The target is the ubiquitin-like domain of DNA-dependent metalloprotease WSS1 homolog 2 from Schizosaccharomyces pombe.

Target sequence: MELKFSCRGNVIALSFNENDTVLDAKEKLGQEIDVSPSLIKLLYKGNLSDDSHLQDVVKNESKIMCLIRQDKDIV

Starting minibinder sequence: SMMMKVAKKIKKKALKMPGIFEMVKDVKEAMEEDPKKRKADAKQFLEQAIEILKDDGIDVDIDVDNVSDTTVNNVMNALNFIVDEVEKELS

Predicted complex (target, then binder):
Amino acid sequence: MELKFSCRGNVIALSFNENDTVLDAKEKLGQEIDVSPSLIKLLYKGNLSDDSHLQDVVKNESKIMCLIRQDKDIV
Amino acid sequence: SMMMKVAKKIKKKALKMPGIFEMVKDVKEAMEEDPKKRKADAKQFLEQAIEILKDDGIDVDIDVDNVSDTTVNNVMNALNFIVDEVEKELS
């Protein structure tokens, strides 16, 4: 499964297995853009819950919006 | 106003779909946290809202390529409206 993440005007394509969760997607995307997964919110016609399986909530080649929270609010 | 018409329609979706309400709250919080990114956050909300309504067969005429300060304020007002109305309906 390949997903396209729209992050701050950049589109990032990442591949996932059928068993991967939304949290797994946040972790992989966070590595790619150097952002903590805890600051990432994934939006696909609404917020995606971390424990959801990607195959249940999105389709192959879906465009997913990412919202990056400000890290200083975490501290 | 077109933004308030969008807000009312998204509110109806948010009442039925908890993921949409969570999205609305997340965007509101992100815009409050970092004023420097409000235009980018507003654009993401508008793109999501357009897609949600498009699935319902509703075409929305909002320019998302050039988000002005006025549009940012209208989005903030829309997000506050949606949160207030959904919380009122759920209470």

All interfaces here were computer-generated, and the effects on binding were predicted from them rather than measured.

## Round 1: D26T

D26T, in the binder's second helix, lowered predicted affinity. The aspartate had rested against target K41 and hydrogen-bonded to target N47, whereas the threonine variant could not be placed reliably. Threonine's branched side chain may sit poorly in this stretch of helix. The starting design remained the running best.

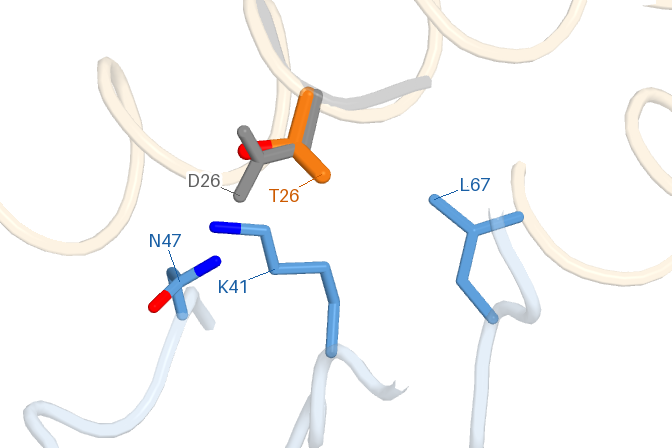
D26T laid onto the earlier pose, with the old side chain gray, the new one orange, and target K41, N47 and L67 blue. In every panel, a dashed line is a polar contact in that particular model; the text counts only contacts that most of the models share.

## Round 2: G19S

Predicted affinity increased with G19S, also in helix 2, and this variant became the running best. Position 19 kept its main-chain hydrogen bond to the backbone of target N47. Elsewhere, binder V27 met target M65, and binder D34 and A40 engaged target R8, while helix 3 gave up some contacts. Since serine added no interaction of its own, replacing a flexible glycine may have steadied the helix.

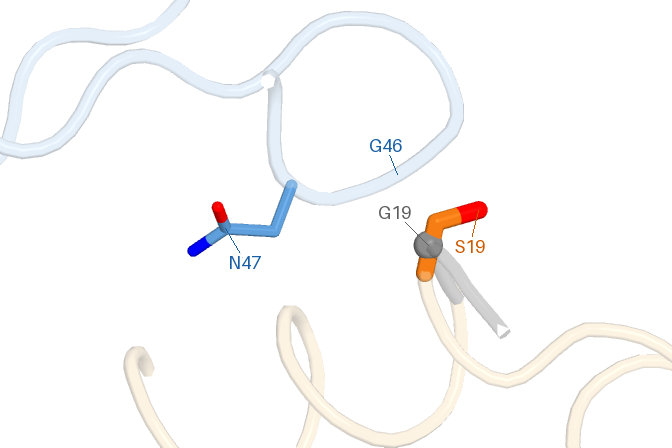
G19S beside target G46 and N47.

## Round 3: I20V + Q48I

With I20V + Q48I, predicted binding was much weaker. Binder I20, in helix 2, had only grazed target K45 and G46. Binder Q48, in helix 3, had lain against target Y44 and M65 and hydrogen-bonded to the K45 backbone. No dependable complex emerged. An isoleucine side chain cannot make that bond, so Q48I is the likelier cause, though it was not tested alone.

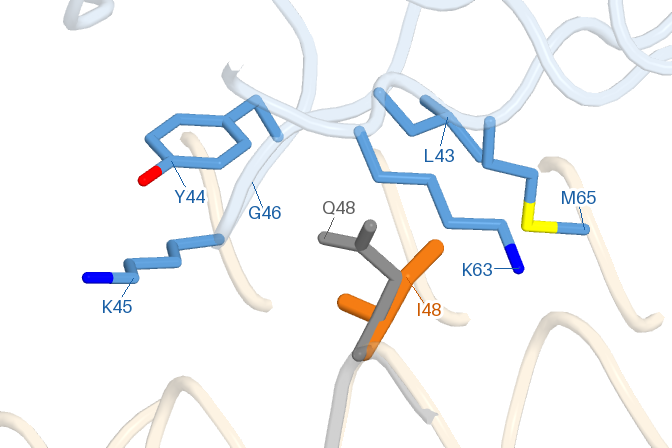
Q48I superimposed on the earlier pose, among target Y44, K45, K63 and M65.

## Round 4: S19Y + A30M

The helix 2 pair S19Y + A30M was computed to be unfavorable. Tyrosine preserved the backbone bond to target N47, and methionine reached beyond alanine's partner, target L67, to R8 and M65. However, binder E22 and D26 both lost hold of target N47. The added bulk may have nudged the helix, but either swap could be responsible.

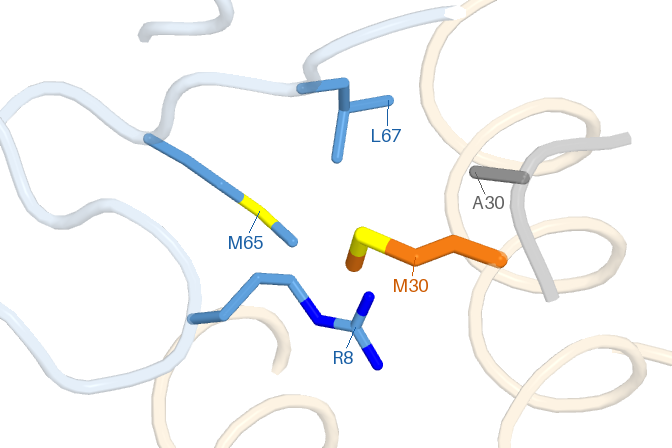
A30M with target R8, M65 and L67.

## Round 5: D26G + A30K

Predicted affinity decreased sharply with D26G + A30K. Binder D26 had formed a salt bridge with target K41 and a hydrogen bond with N47, while binder A30 touched target L67. The variant's placement was uncertain. Glycine could loosen helix 2, and lysine would bring positive charge to a hydrophobic spot flanked by basic target residues.

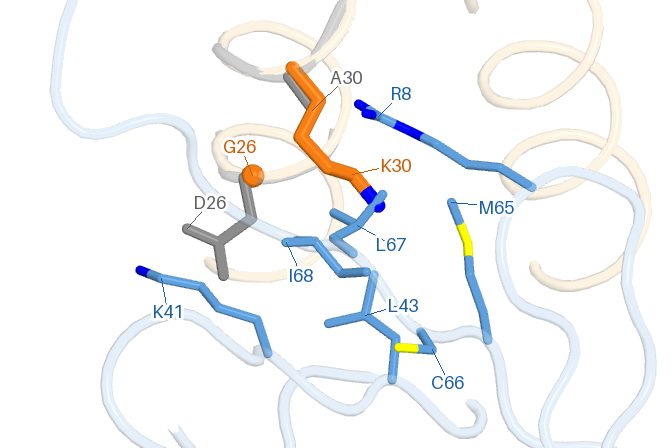
D26G + A30K laid onto the earlier pose, near target R8, K41, L43 and L67.

## Round 6: I20W + E51Q

I20W + E51Q was expected to hurt binding badly. Both binder residues had been marginal, with I20 brushing target K45 and G46, and E51, in helix 3, just reaching the same lysine. Such light contacts do not explain the result, and the variant had no trustworthy pose. Tryptophan may simply be too large for position 20.

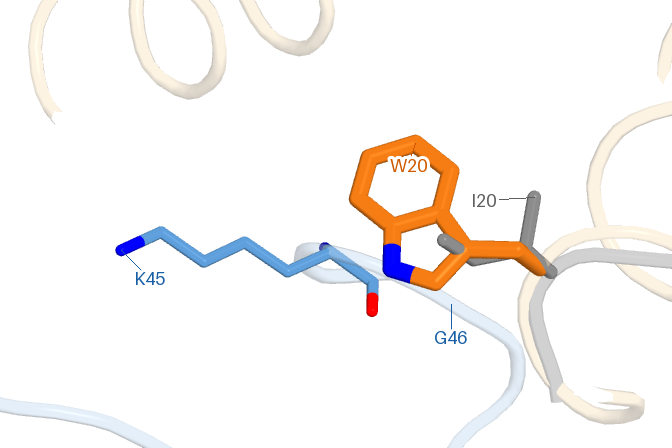
I20W next to target K45 and G46.

## Round 7: A30F

A30F left predicted affinity about the same and was not kept. Where alanine had touched only target L67, the ring spread across K41, L67, I68 and R69. Meanwhile, binder D34 and D41 lost their salt bridges to target R8, so the broader packing may have been offset by losses nearby.

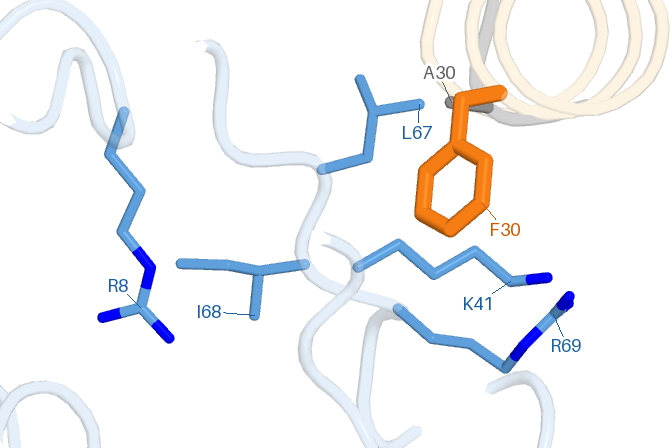
A30F amid target R8, K41, L67, I68 and R69.

## Round 8: D34Q + D41I

Predicted binding hardly moved with D34Q + D41I. These binder aspartates, in the loop after helix 2 and in helix 3 respectively, had both paired with target R8. Glutamine instead hydrogen-bonded to target Q70 and the I68 backbone, while isoleucine skimmed target M65 and L67. The salt bridges therefore looked replaceable, but the running best stayed as it was.

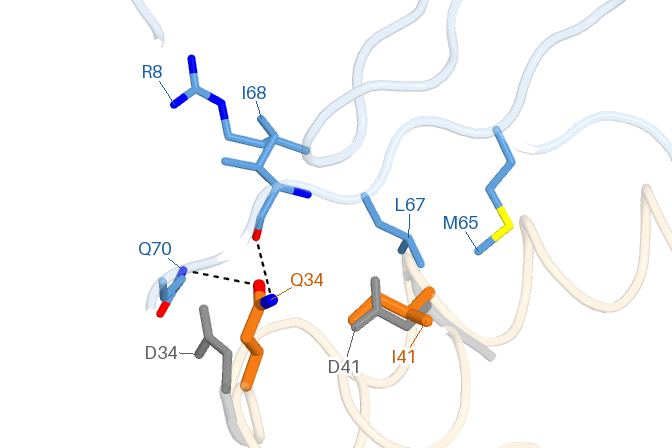
D34Q + D41I with target R8, M65, L67, I68 and Q70.

## Round 9: E32K + I52S

E32K + I52S was computed to be roughly neutral and was set aside. Binder position 32, in helix 2, made no lasting target contact with either charge. In helix 3, serine kept only a trace of isoleucine's packing against target K45. Binder M23 picked up contact with that lysine, which may have compensated.

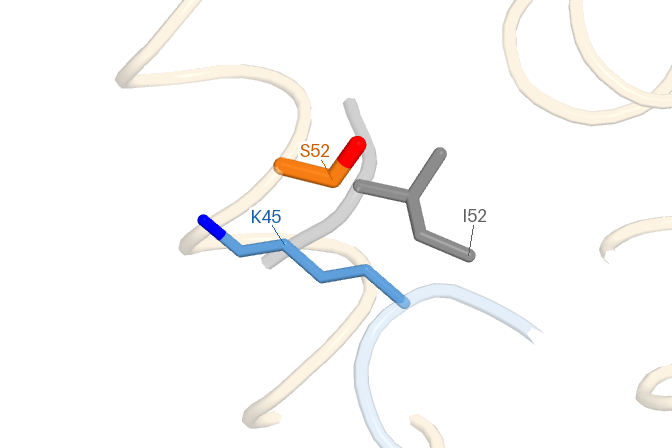
I52S beside target K45.

## Round 10: E51T

Predicted affinity was essentially unchanged by E51T, so the running best stood. Threonine lay more closely against target K45 than glutamate had, though without a complementary charge. Binder Q44 traded its contacts with the target S6 side chain for a bond to the C66 backbone, and binder E47 replaced V27 against target M65. These exchanges apparently balanced out.

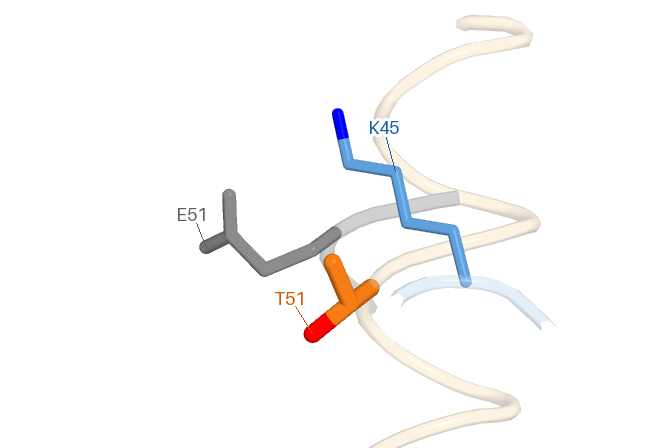
E51T alongside target K45.

## Round 11: S19A

S19A made no appreciable difference to predicted binding, and serine was retained. Alanine formed the same backbone hydrogen bond with target N47. The earlier gain at this position thus probably came from replacing glycine with a small residue better suited to a helix, with no need for the hydroxyl.

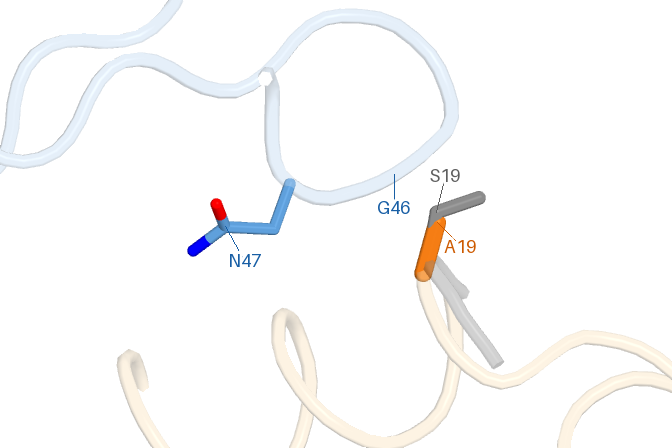
S19A near target G46 and N47.

## Round 12: Q44V + D55W

Predicted affinity was far lower for Q44V + D55W, both in helix 3. Binder Q44 had hydrogen-bonded to target S6 and the backbone of S6, R8 and G9, while also touching M65. Binder D55 had formed a salt bridge with target K45. The variant yielded no convincing complex. Neither replacement can reproduce those polar interactions, and either loss could have mattered.

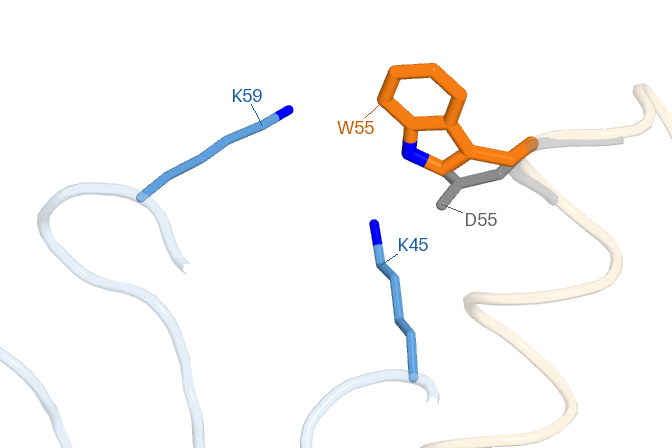
D55W superimposed on the earlier pose, with target K45 and K59.

## Round 13: I20V + A30F

Combining I20V + A30F was expected neither to help nor to hurt, and neither swap was carried forward. Valine grazed target K45 and G46 as isoleucine had, and phenylalanine again covered target K41, L67, I68 and R69. The tolerance of I20V here strengthens the case that Q48I caused the drop in round 3.

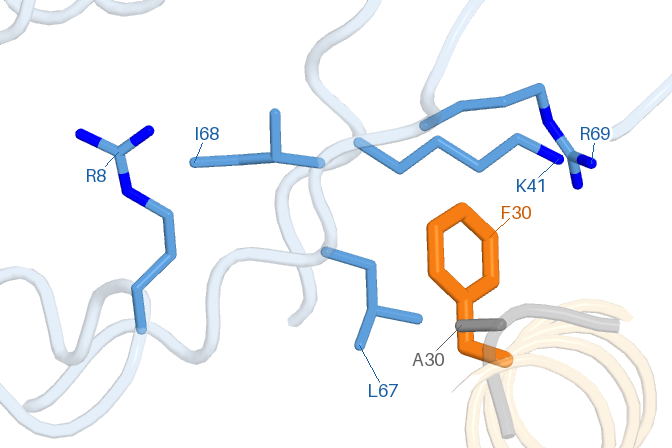
A30F against target K41, L67, I68 and R69, with R8 also drawn.

## Round 14: D26S + E29H

Predicted binding was stronger with D26S + E29H, and both helix 2 swaps joined G19S in the running best. Serine replaced the salt bridge to target K41 with a hydrogen bond and let go of N47. Histidine gave up glutamate's salt bridge to target R69 without finding a steady partner.

Elsewhere, binder S19 settled against target G46, and binder Q48 gained a bond to the target K63 backbone. A small, unbranched polar residue at 26 may seat the helices better, which would fit the contrast with threonine, but the two swaps were not separated.

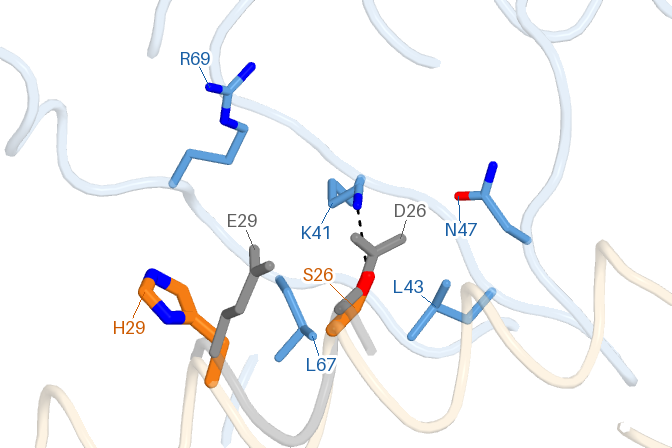
D26S + E29H with target K41, L43, N47, L67 and R69.

## Round 15: K37E + Q48V

K37E + Q48V was computed to be strongly unfavorable. Binder K37, in the loop, had leaned on target R8, while binder Q48 touched target Y44 and bonded to the backbone of K45 and K63. No reliable pose was found. Valine, like isoleucine, lacks the amide for those bonds, which again points to position 48, although K37E may have contributed.

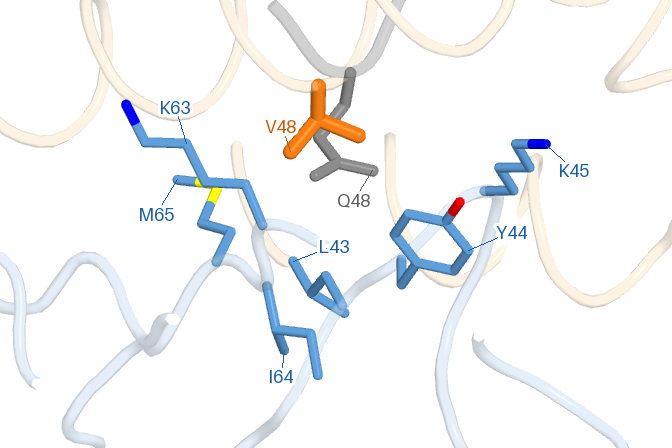
Q48V laid onto the earlier pose, near target Y44, K45, K63 and M65.

## Round 16: A30F

On the updated running best, A30F decreased predicted affinity. Binder A30 had touched target L67 and used its backbone to hydrogen-bond with target R8. Phenylalanine contacted target L67 and R69, but that bond was gone and the binder adopted a different pose. A ring tolerated alongside D26 and E29 apparently fitted less well alongside S26 and H29.

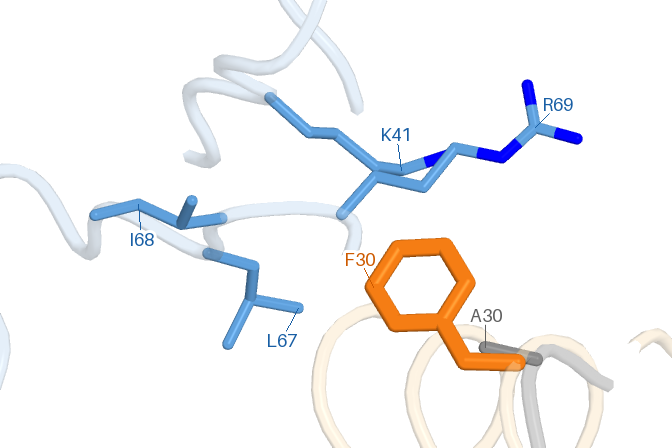
A30F with the old binder laid onto the new pose, beside target K41, L67, I68 and R69.

## Round 17: A40Y + Q44L

The helix 3 swaps A40Y + Q44L gave weaker predicted binding. Tyrosine kept alanine's contact with target R8 and added bonds to the backbone of R8 and C66. Leucine exchanged glutamine's bond to target S6 for hydrophobic contact across L43, M65 and L67. However, binder S26 lost its bond to target K41, and binder K37 brought its positive charge close to target R8. Those costs may have outweighed the local gains.

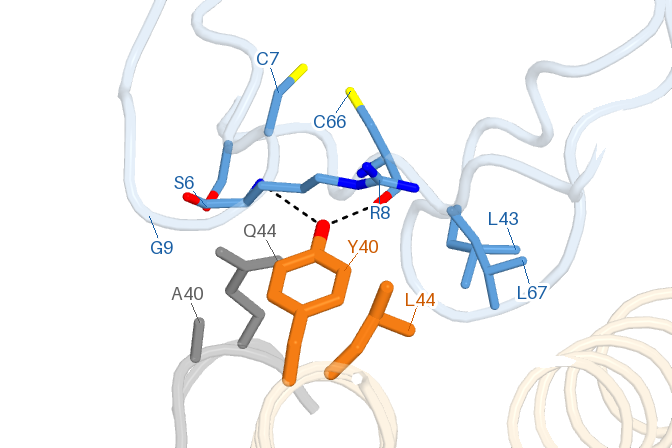
A40Y + Q44L among target S6, R8, L43, C66 and L67.

## Round 18: Q44Y + Q48I

A large decrease in predicted affinity followed Q44Y + Q48I. The binder's glutamines had hydrogen-bonded to target S6 and to the backbone of K45 and K63, and without them the binder could not be positioned with confidence. Helix 3 probably depends on these polar anchors, though their separate shares are unknown.

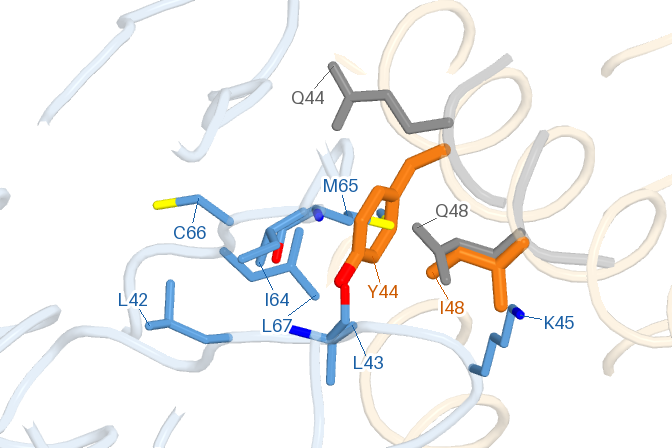
Q44Y + Q48I superimposed on the earlier pose, with target L43, K45, M65 and L67.

## Round 19: K37Y

Predicted affinity was higher with the loop swap K37Y, which entered the running best. Tyrosine rested against target R8, as lysine had, while binder A30, D34 and A40 lost their contacts with that arginine. A neutral aromatic ring is plausibly a better neighbor for a guanidinium group than another positive charge, enough so to cover those losses.

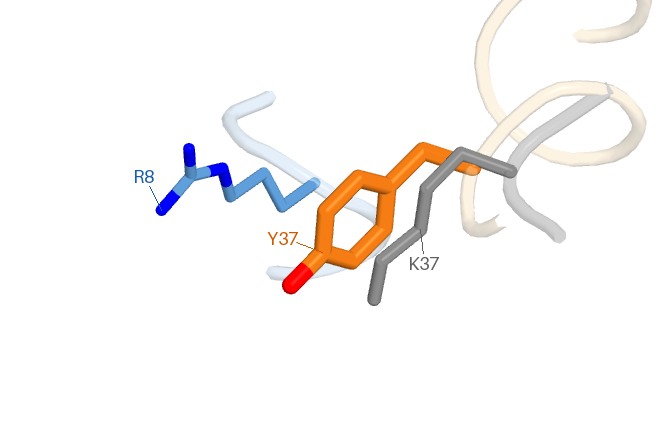
K37Y next to target R8.

## The resulting design

The best design overall carried G19S + D26S + E29H + K37Y. Its predicted binding was far stronger than that of the start, and its interface was modelled with confidence.

Final sequence: SMMMKVAKKIKKKALKMPSIFEMVKSVKHAMEEDPKYRKADAKQFLEQAIEILKDDGIDVDIDVDNVSDTTVNNVMNALNFIVDEVEKELS

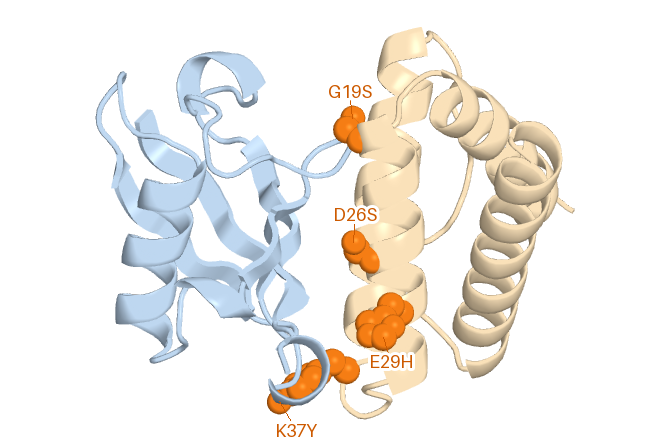
The whole final complex, with the target pale blue, the binder pale orange, and side chains that differ from the start as orange spheres.

## What this target wants from a binder

Along binder helix 2, the predictions favor small residues around a hydrophobic center. Serine or alanine suits position 19, whose backbone bonds to target N47. Binder M23, V27 and A30 cover target L43, M65 and L67, respectively. Serine at 26, bonded to target K41, was favored together with histidine at 29, which reached target D73 in the final model. In the loop, tyrosine at 37 is preferred over lysine opposite target R8.

Along helix 3, the predictions favor mostly polar side chains. Glutamine at 48 bonds to the target backbone at K45 and K63, glutamine at 44 lies against target S6 and M65, and acidic residues at 47 and 55 pair with target K63 and K45. Every variant that replaced binder Q44, Q48 or D55 had lower predicted affinity, although each also carried a second swap.

The predictions argue against hydrophobic replacements at those three positions, glycine at 19 and threonine at 26. Less certainly, they disfavor glycine at 26 and large aromatics at 19 or 20. Position 30 is best left small, since larger residues there could touch more of the target, yet no variant carrying one had higher predicted affinity.